The starting design was a 117-residue nanobody (VHH) that had no well-defined placement on its target, a HigA family addiction module antitoxin from Actinomycetes. None of the binders was made or assayed, so all structures and binding effects are predictions.

Target sequence: MSDFAPIHPEEILATEFLAPLGINPYKLAQATHLDQTRIGQIIKGQRAVTATTALRLSRALGTSEMFWVNLQSRYDTEVAKESEHADLDSITPLVCAADEVAPTVKVSTKVARKPNLLRHK

Starting nanobody: QVQLVESGGGLVQAGGSLRLSCAASGIDLDYFLLAWYRQDPGKQRALVARIGIVYTINYDDSVKGRFTISRDNAKNTVHLQMNSLKPEDTAVYYCNAQGIVRRPEYWGQGTQVTVSS

The predicted pose of the binder on its target:
């Protein structure tokens, strides 16, 4: 069961990649062409994974190109949802989140306006 | 709705092979840890094999060298190749997915594997 706090990207890096593969921080720094201080800060959760760092991790660890960026984004989103839950729930949409409505069809020229994109049940 | 659907179980003679498959819908397996569990009658589910995002693979000692877990993220599936089957491998096998950030754990309905002597 998934429980409570979101799992930090550096924990995923450590538990799913570094420990199982026997990759120490110095080897990772060499493979990513990043200095050891930056790698150490990322591993300790003291530095977020930026896009350029994410690309280097993807290349060095054999993940898809967007894996680390998306992982960081998913984590940041979950943290924000927890800390801002009440305010987020109070937001009223400016637009309906409908897939809109009836499909657009070619009709006679007398009805050029798209009347609405309401989803009816 | 998230669904995990197992297939590939059945009856096989000792020494034979089976390939279990688990197809997922409603989730993107790229961001899930995947596993196969088994359940013997009257017992709790026990881990058989686990595969991480890319490289982490763990097997129960009793199946090492005989079973192989793999994932195919493009097809949103996970597999368990079961070779050199023994009567003690008889059980219901379950597919399991665990999100890597914070997401619920998902289970399939299970598939029966029966190994006759």

Residues are numbered sequentially along each chain, not by an antibody scheme, and belong to the binder unless assigned to the target. Each variant was built from and compared with the template, the best design up to that point.

## Variant 1: I53L, T56I, R102L

Two changes in the CDR2 loop, I53L and T56I, accompanied R102L in CDR3, replacing residues with no assignable contacts. Computed binding stayed about level, and the template was kept. Despite the added hydrophobic surface, the nanobody's placement remained uncertain.

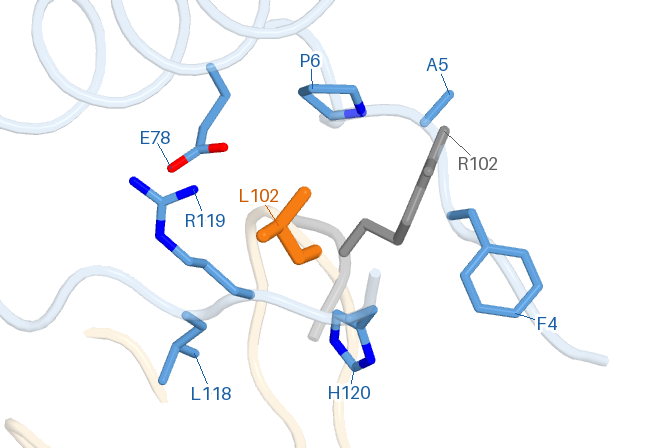
R102L, with the old binder overlaid on the new pose, the old side chain gray, the new one orange, and target residues including F4, P6 and E78 blue. Dashes in these pictures mark polar contacts in a single prediction; the text counts only contacts that most of the models share.

## Variant 2: Y31N, P104L, E105G

Y31N exchanged a CDR1 ring for a small amide, while P104L and E105G replaced a proline and an acid in CDR3, all without established partners. Computed binding went down. No reliable pose emerged to explain this, although losing proline and gaining glycine may have loosened CDR3.

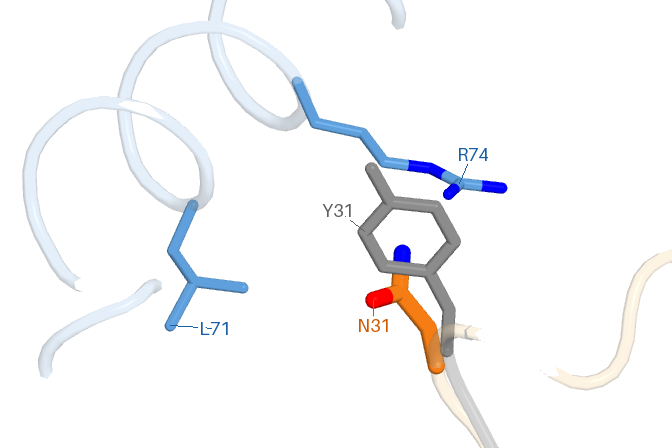
Y31N near target L71 and R74, with the old binder overlaid on the new pose.

## Variant 3: Y31W, G52S, R102S

On the same unplaced template, Y31W enlarged the CDR1 ring, and G52S and R102S put serines into CDR2 and CDR3. The combination lowered computed binding. With the pose still unresolved, no contact could account for the loss.

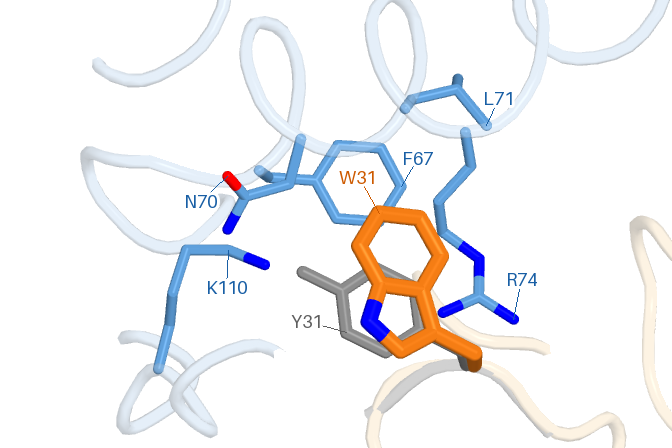
Y31W near target F67, N70, L71 and R74, with the old binder overlaid on the new pose.

## Variant 4: Y31L, Y55F

Two tyrosines with undefined contacts were replaced, Y31L removing a ring in CDR1 and Y55F only a hydroxyl in CDR2. Computed binding fell. The model again gave no dependable interface from which to judge either change.

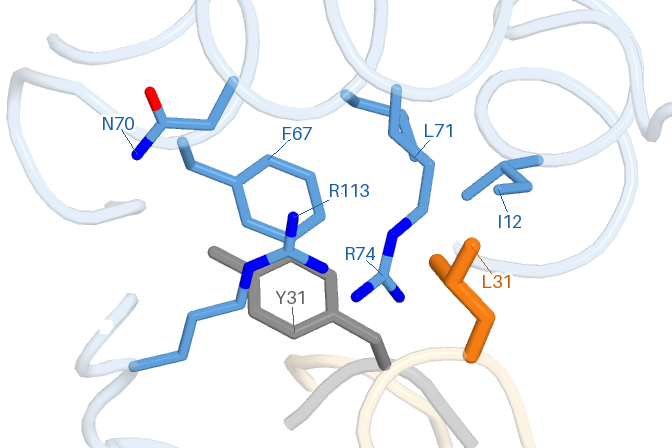
Y31L with target residues including I12, F67 and L71.

## Variant 5: L33Y, I100G

L33Y added bulk in CDR1 and I100G removed a CDR3 side chain, neither at a position with known partners. The result was a decline in computed binding. Placement stayed uncertain, leaving the cause open and the starting design as the template.

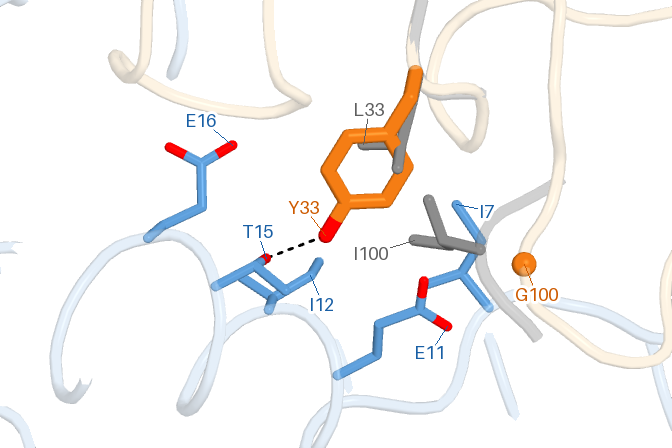
L33Y and I100G near target I7, I12 and E16, with the old binder overlaid on the new pose.

## Variant 6: D30E, T56K, G99D

D30E lengthened a CDR1 acid, T56K added a positive charge to CDR2, and G99D added a negative one to CDR3. None of the old residues had dependable contacts. Computed binding went up, and this variant became the template.

The nanobody now had a defined pose. E30 hydrogen-bonded to the backbone and side chain of target S64 and lay against target F67. K56 rested on target P20, and D99 formed a salt bridge with target R74. The longer reach of glutamate and the new charge pair plausibly anchored two loops, but no change was tested alone.

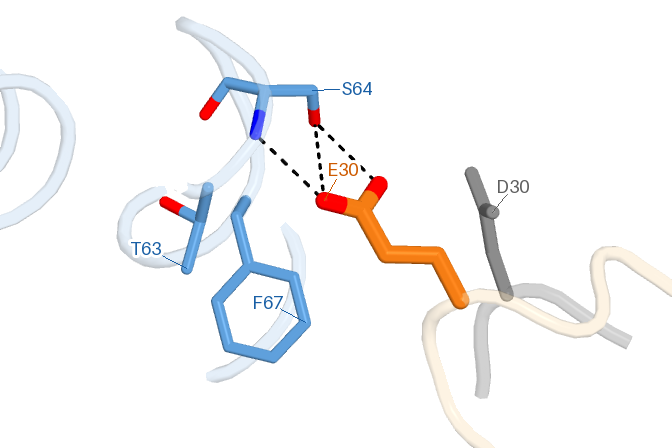
D30E beside target T63, S64 and F67.

## Variant 7: R102G, R103S

R102G and R103S removed two CDR3 arginines. R102 had formed salt bridges with target E78 and E82, hydrogen-bonded to the backbone of target F4 and touched target P6, while R103 had leaned on target I7. Computed binding was essentially unchanged, and the template stood.

Both small replacements only grazed the target, and the pose shifted. Y31 gained contact with target R74, and I53 met target F67 and hydrogen-bonded through its backbone to target E16. Meanwhile, L33 lost target E16 and V101 lost target P6. The gains may have offset the losses, or the arginines may have contributed less than their contacts suggested.

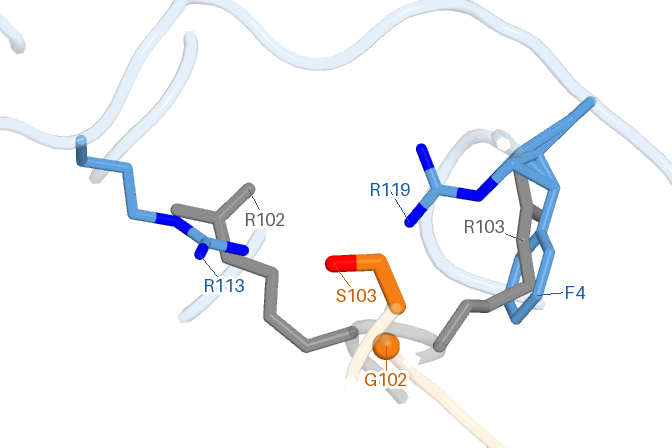
R102G and R103S near target F4, R113 and R119, with the old binder overlaid on the new pose.

## Variant 8: Y31W, L33A, V101G

Y31W enlarged a ring that lay against target F67 and L71 and hydrogen-bonded to target N70. L33A shortened a side chain touching target E16. V101G stripped one touching target P6 and R74, at a residue whose backbone paired with that of target I7. Computed binding dropped sharply, and the defined pose was lost. A bulkier ring and reduced packing in two loops could each have contributed.

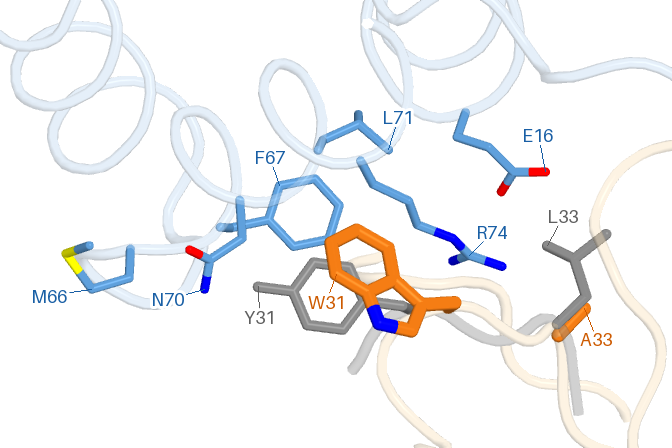
Y31W and L33A with target residues including E16, F67, N70 and L71.

## Variant 9: L33D, K56S, R102Y

L33D replaced the leucine beside target E16, K56S the lysine on target P20, and R102Y the arginine bridging target E78 and E82. Together they brought computed binding down.

D33 placed a negative charge close to target E16, probably a repulsive pairing, and S56 made no lasting contact. Y102 lay against target P6 and E78, hydrogen-bonding to the latter, and I53 gained contact with target E16, but these interactions apparently did not compensate.

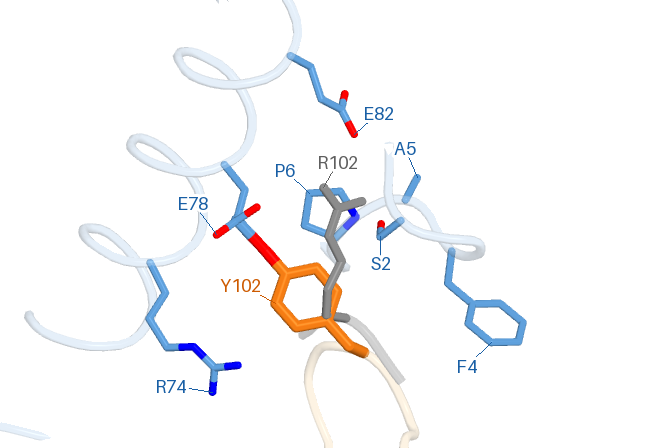
R102Y with target residues including F4, P6, E78 and E82.

## Variant 10: I53L, R102L

I53L moved the branch point of a CDR2 side chain touching target F17. R102L replaced the arginine engaging target F4, P6, E78 and E82. Computed binding rose, and both changes were carried forward.

L53 reached target E16 as well as F17, and L102 fitted against target P6 and E78. Exposed salt bridges compete with water, so nonpolar packing may have served as well here, although the two changes were not separated. Both had appeared in variant 1 without benefit, suggesting that their value depended on the surrounding sequence.

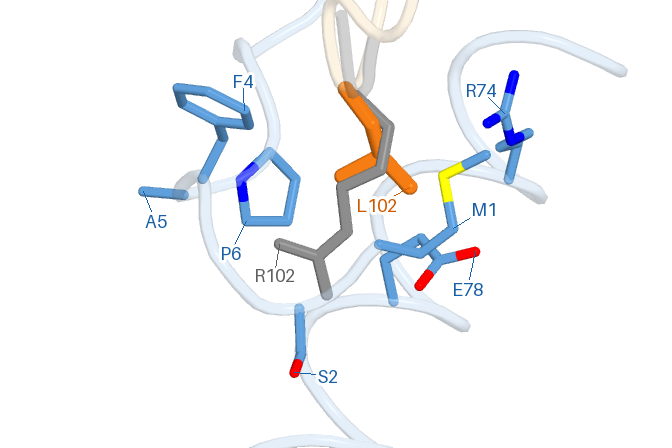
R102L with target residues including F4, P6 and E78.

## Variant 11: V54I, L102R

V54I enlarged a CDR2 valine nestled among target F17, P20 and L21, while L102R reverted the leucine on target P6 and E78. This pair sent computed binding down.

I54 kept only target F17. R102 recovered its salt bridges and its bond to the target F4 backbone, and the L53 backbone gained a hydrogen bond to target E16. Additional polar contacts therefore did not ensure improvement. Isoleucine may have fitted the hydrophobic patch poorly, arginine may have been costly to strip of water, or both.

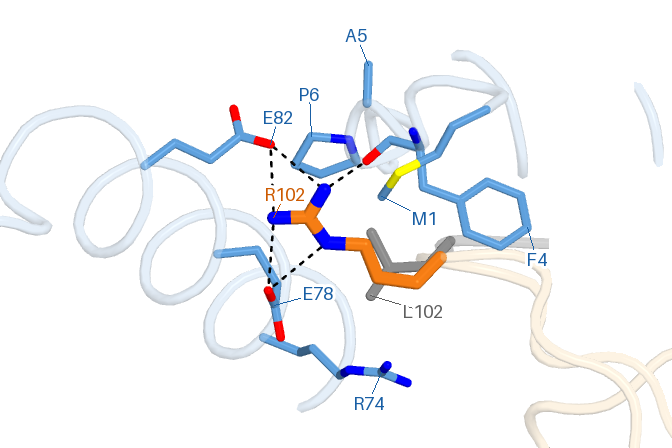
L102R with target residues including F4, P6, E78 and E82.

## Variant 12: I100V, V101L, P104R

Within CDR3, I100V trimmed a residue touching target I12 and L71, V101L extended one touching target P6 and R74, and P104R replaced a proline without a stable partner. Computed binding went up, making this the new template.

V100 retained target I12 but released L71. L101 kept the valine's contacts, including the backbone hydrogen bond with target I7, and added target L71 and Y75. R104 merely brushed target S2. Fuller packing by L101 between the target's N-terminal loop and helix seemed the likeliest explanation, though its effect was not isolated.

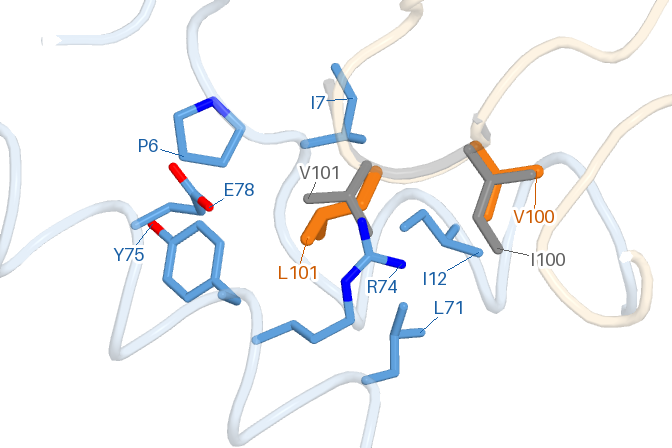
V101L and I100V with target residues including P6, I12, L71 and Y75.

## Variant 13: Y31N, L102Y

Y31N removed the ring engaging target F67, N70 and L71, and L102Y introduced one where leucine met target P6 and E78. A steep fall in computed binding followed. N31 only skimmed target F67 and R74, whereas Y102 preserved the leucine's contacts and added a hydrogen bond to target E78. This pattern suggested, without proving, that lost packing at position 31 was the main cost.

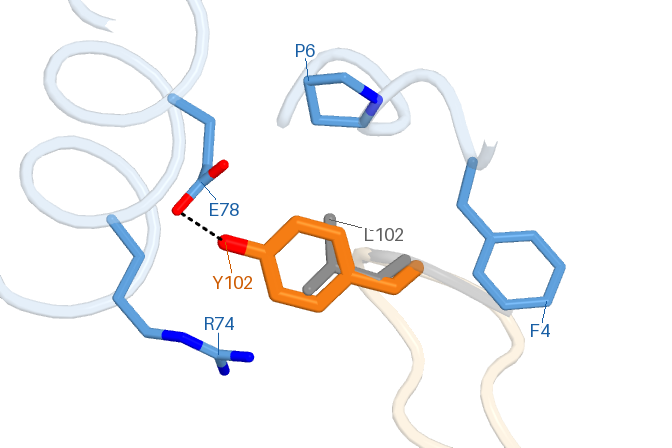
L102Y beside target F4, P6, R74 and E78.

## Variant 14: Y31N, D99T, L102I

Y31N again took the ring away from target F67, N70 and L71. D99T removed the charge paired with target R74, and L102I reshaped the side chain on target P6 and E78. Computed binding went far down, and the nanobody could no longer be placed reliably. Losing an aromatic contact and a salt bridge together may have unseated both CDR1 and CDR3.

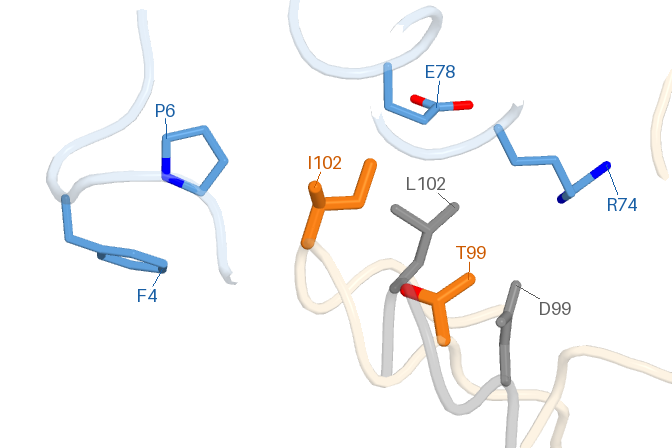
L102I and D99T with target F4, P6, R74 and E78.

## Variant 15: Y31W, R103G

Y31W substituted tryptophan for the tyrosine at target F67, N70 and L71, and R103G removed the side chain resting on target I7. The changes lowered computed binding greatly.

W31 touched target F67, N70, L71 and R74 but lacked the tyrosine's hydrogen bond, G103 had no steady partner, and the pose moved. The larger ring may have displaced the binder, while glycine may have made CDR3 more mobile.

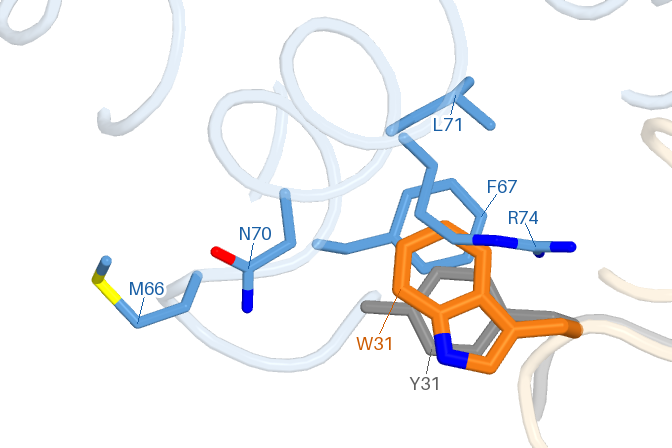
Y31W among target M66, F67, N70, L71 and R74.

## Variant 16: L53F, L101G, L102I

Three leucines were exchanged: L53F at target E16 and F17, L101G at target P6, L71, R74 and Y75, and L102I at target P6 and E78. Computed binding fell by a wide margin.

G101 kept only the backbone bond with target I7, and I102 lost target P6. Packing of E30 against target S64 and of V54 against target P20 also disappeared. F53, Y31 and R103 gained packing with target F67, N70 and F4, respectively, but this probably could not offset the space vacated at position 101.

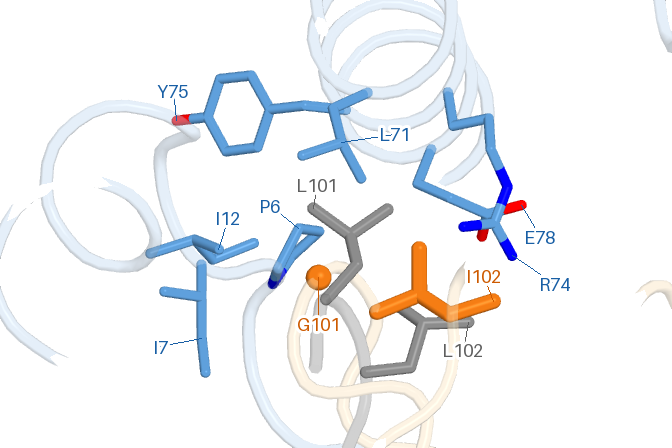
L101G and L102I with target residues including P6, I7, Y75 and E78.

## Variant 17: Y31Q, L33F, L102I

Y31Q replaced the ring at target F67, N70 and L71 with a flexible amide. L33F enlarged the residue on target E16, and L102I altered the one on target P6 and E78. Computed binding decreased, so the template was retained.

Q31 still touched target F67 and L71, and it hydrogen-bonded to the target's F67 backbone and R74 instead of N70. F33 and I102 kept their predecessors' partners, but L101 lost target P6. The new hydrogen bonds may have been a poor substitute for a rigid aromatic surface.

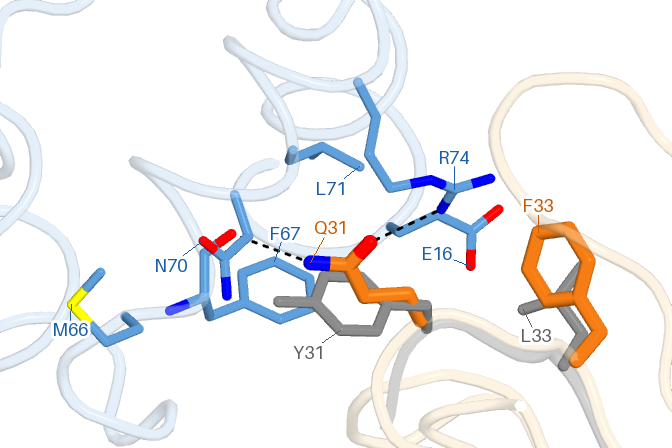
Y31Q and L33F with target residues including E16, F67, L71 and R74.

## The final design and the target's preferences

Variant 12 was the best design overall, with a confidently modelled interface and computed binding far above that of the start. It carried D30E, T56K and G99D from variant 6, I53L and R102L from variant 10, and its own I100V, V101L and P104R.

Final sequence: QVQLVESGGGLVQAGGSLRLSCAASGIDLEYFLLAWYRQDPGKQRALVARIGLVYKINYDDSVKGRFTISRDNAKNTVHLQMNSLKPEDTAVYYCNAQDVLLRREYWGQGTQVTVSS

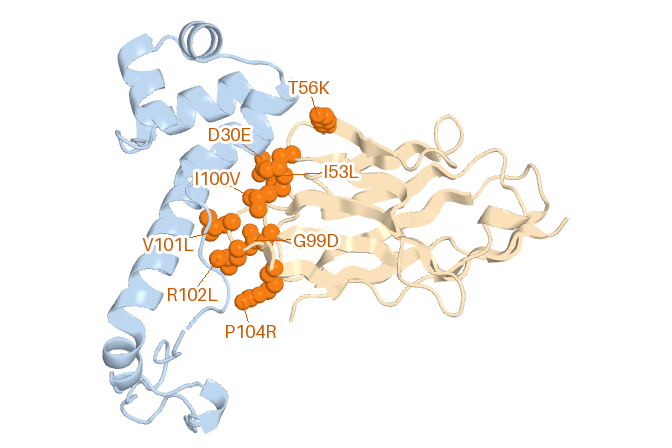
The final complex, with the target pale blue, the binder pale orange, and side chains that differ from the start as orange spheres.

Although the changes were always tested in groups, the predictions favored a largely hydrophobic interface with a few polar anchors. In CDR1, these were glutamate at 30 to hydrogen-bond with target S64, and tyrosine at 31 to cover target F67 and L71 while bonding to target N70. In CDR3, aspartate at 99 paired with target R74. Around them, the predictions favored moderately sized aliphatic residues: leucines at 33 and 53 and valine at 54 along the target helix from E16 to L21, valine at 100 on target I12, leucine at 101 between target P6, L71, R74 and Y75, and leucine at 102 on target P6 and E78. The long side chains of K56 and R103 added packing against target P20 and I7.

Every variant that replaced Y31 lowered computed binding, as did every one with glycine at 100 or 101. The predictions also argued, more tentatively, against an acid at 33 beside target E16, extra bulk at 54, loss of the charge at 99, and trading well-fitted nonpolar packing for additional salt bridges or hydrogen bonds.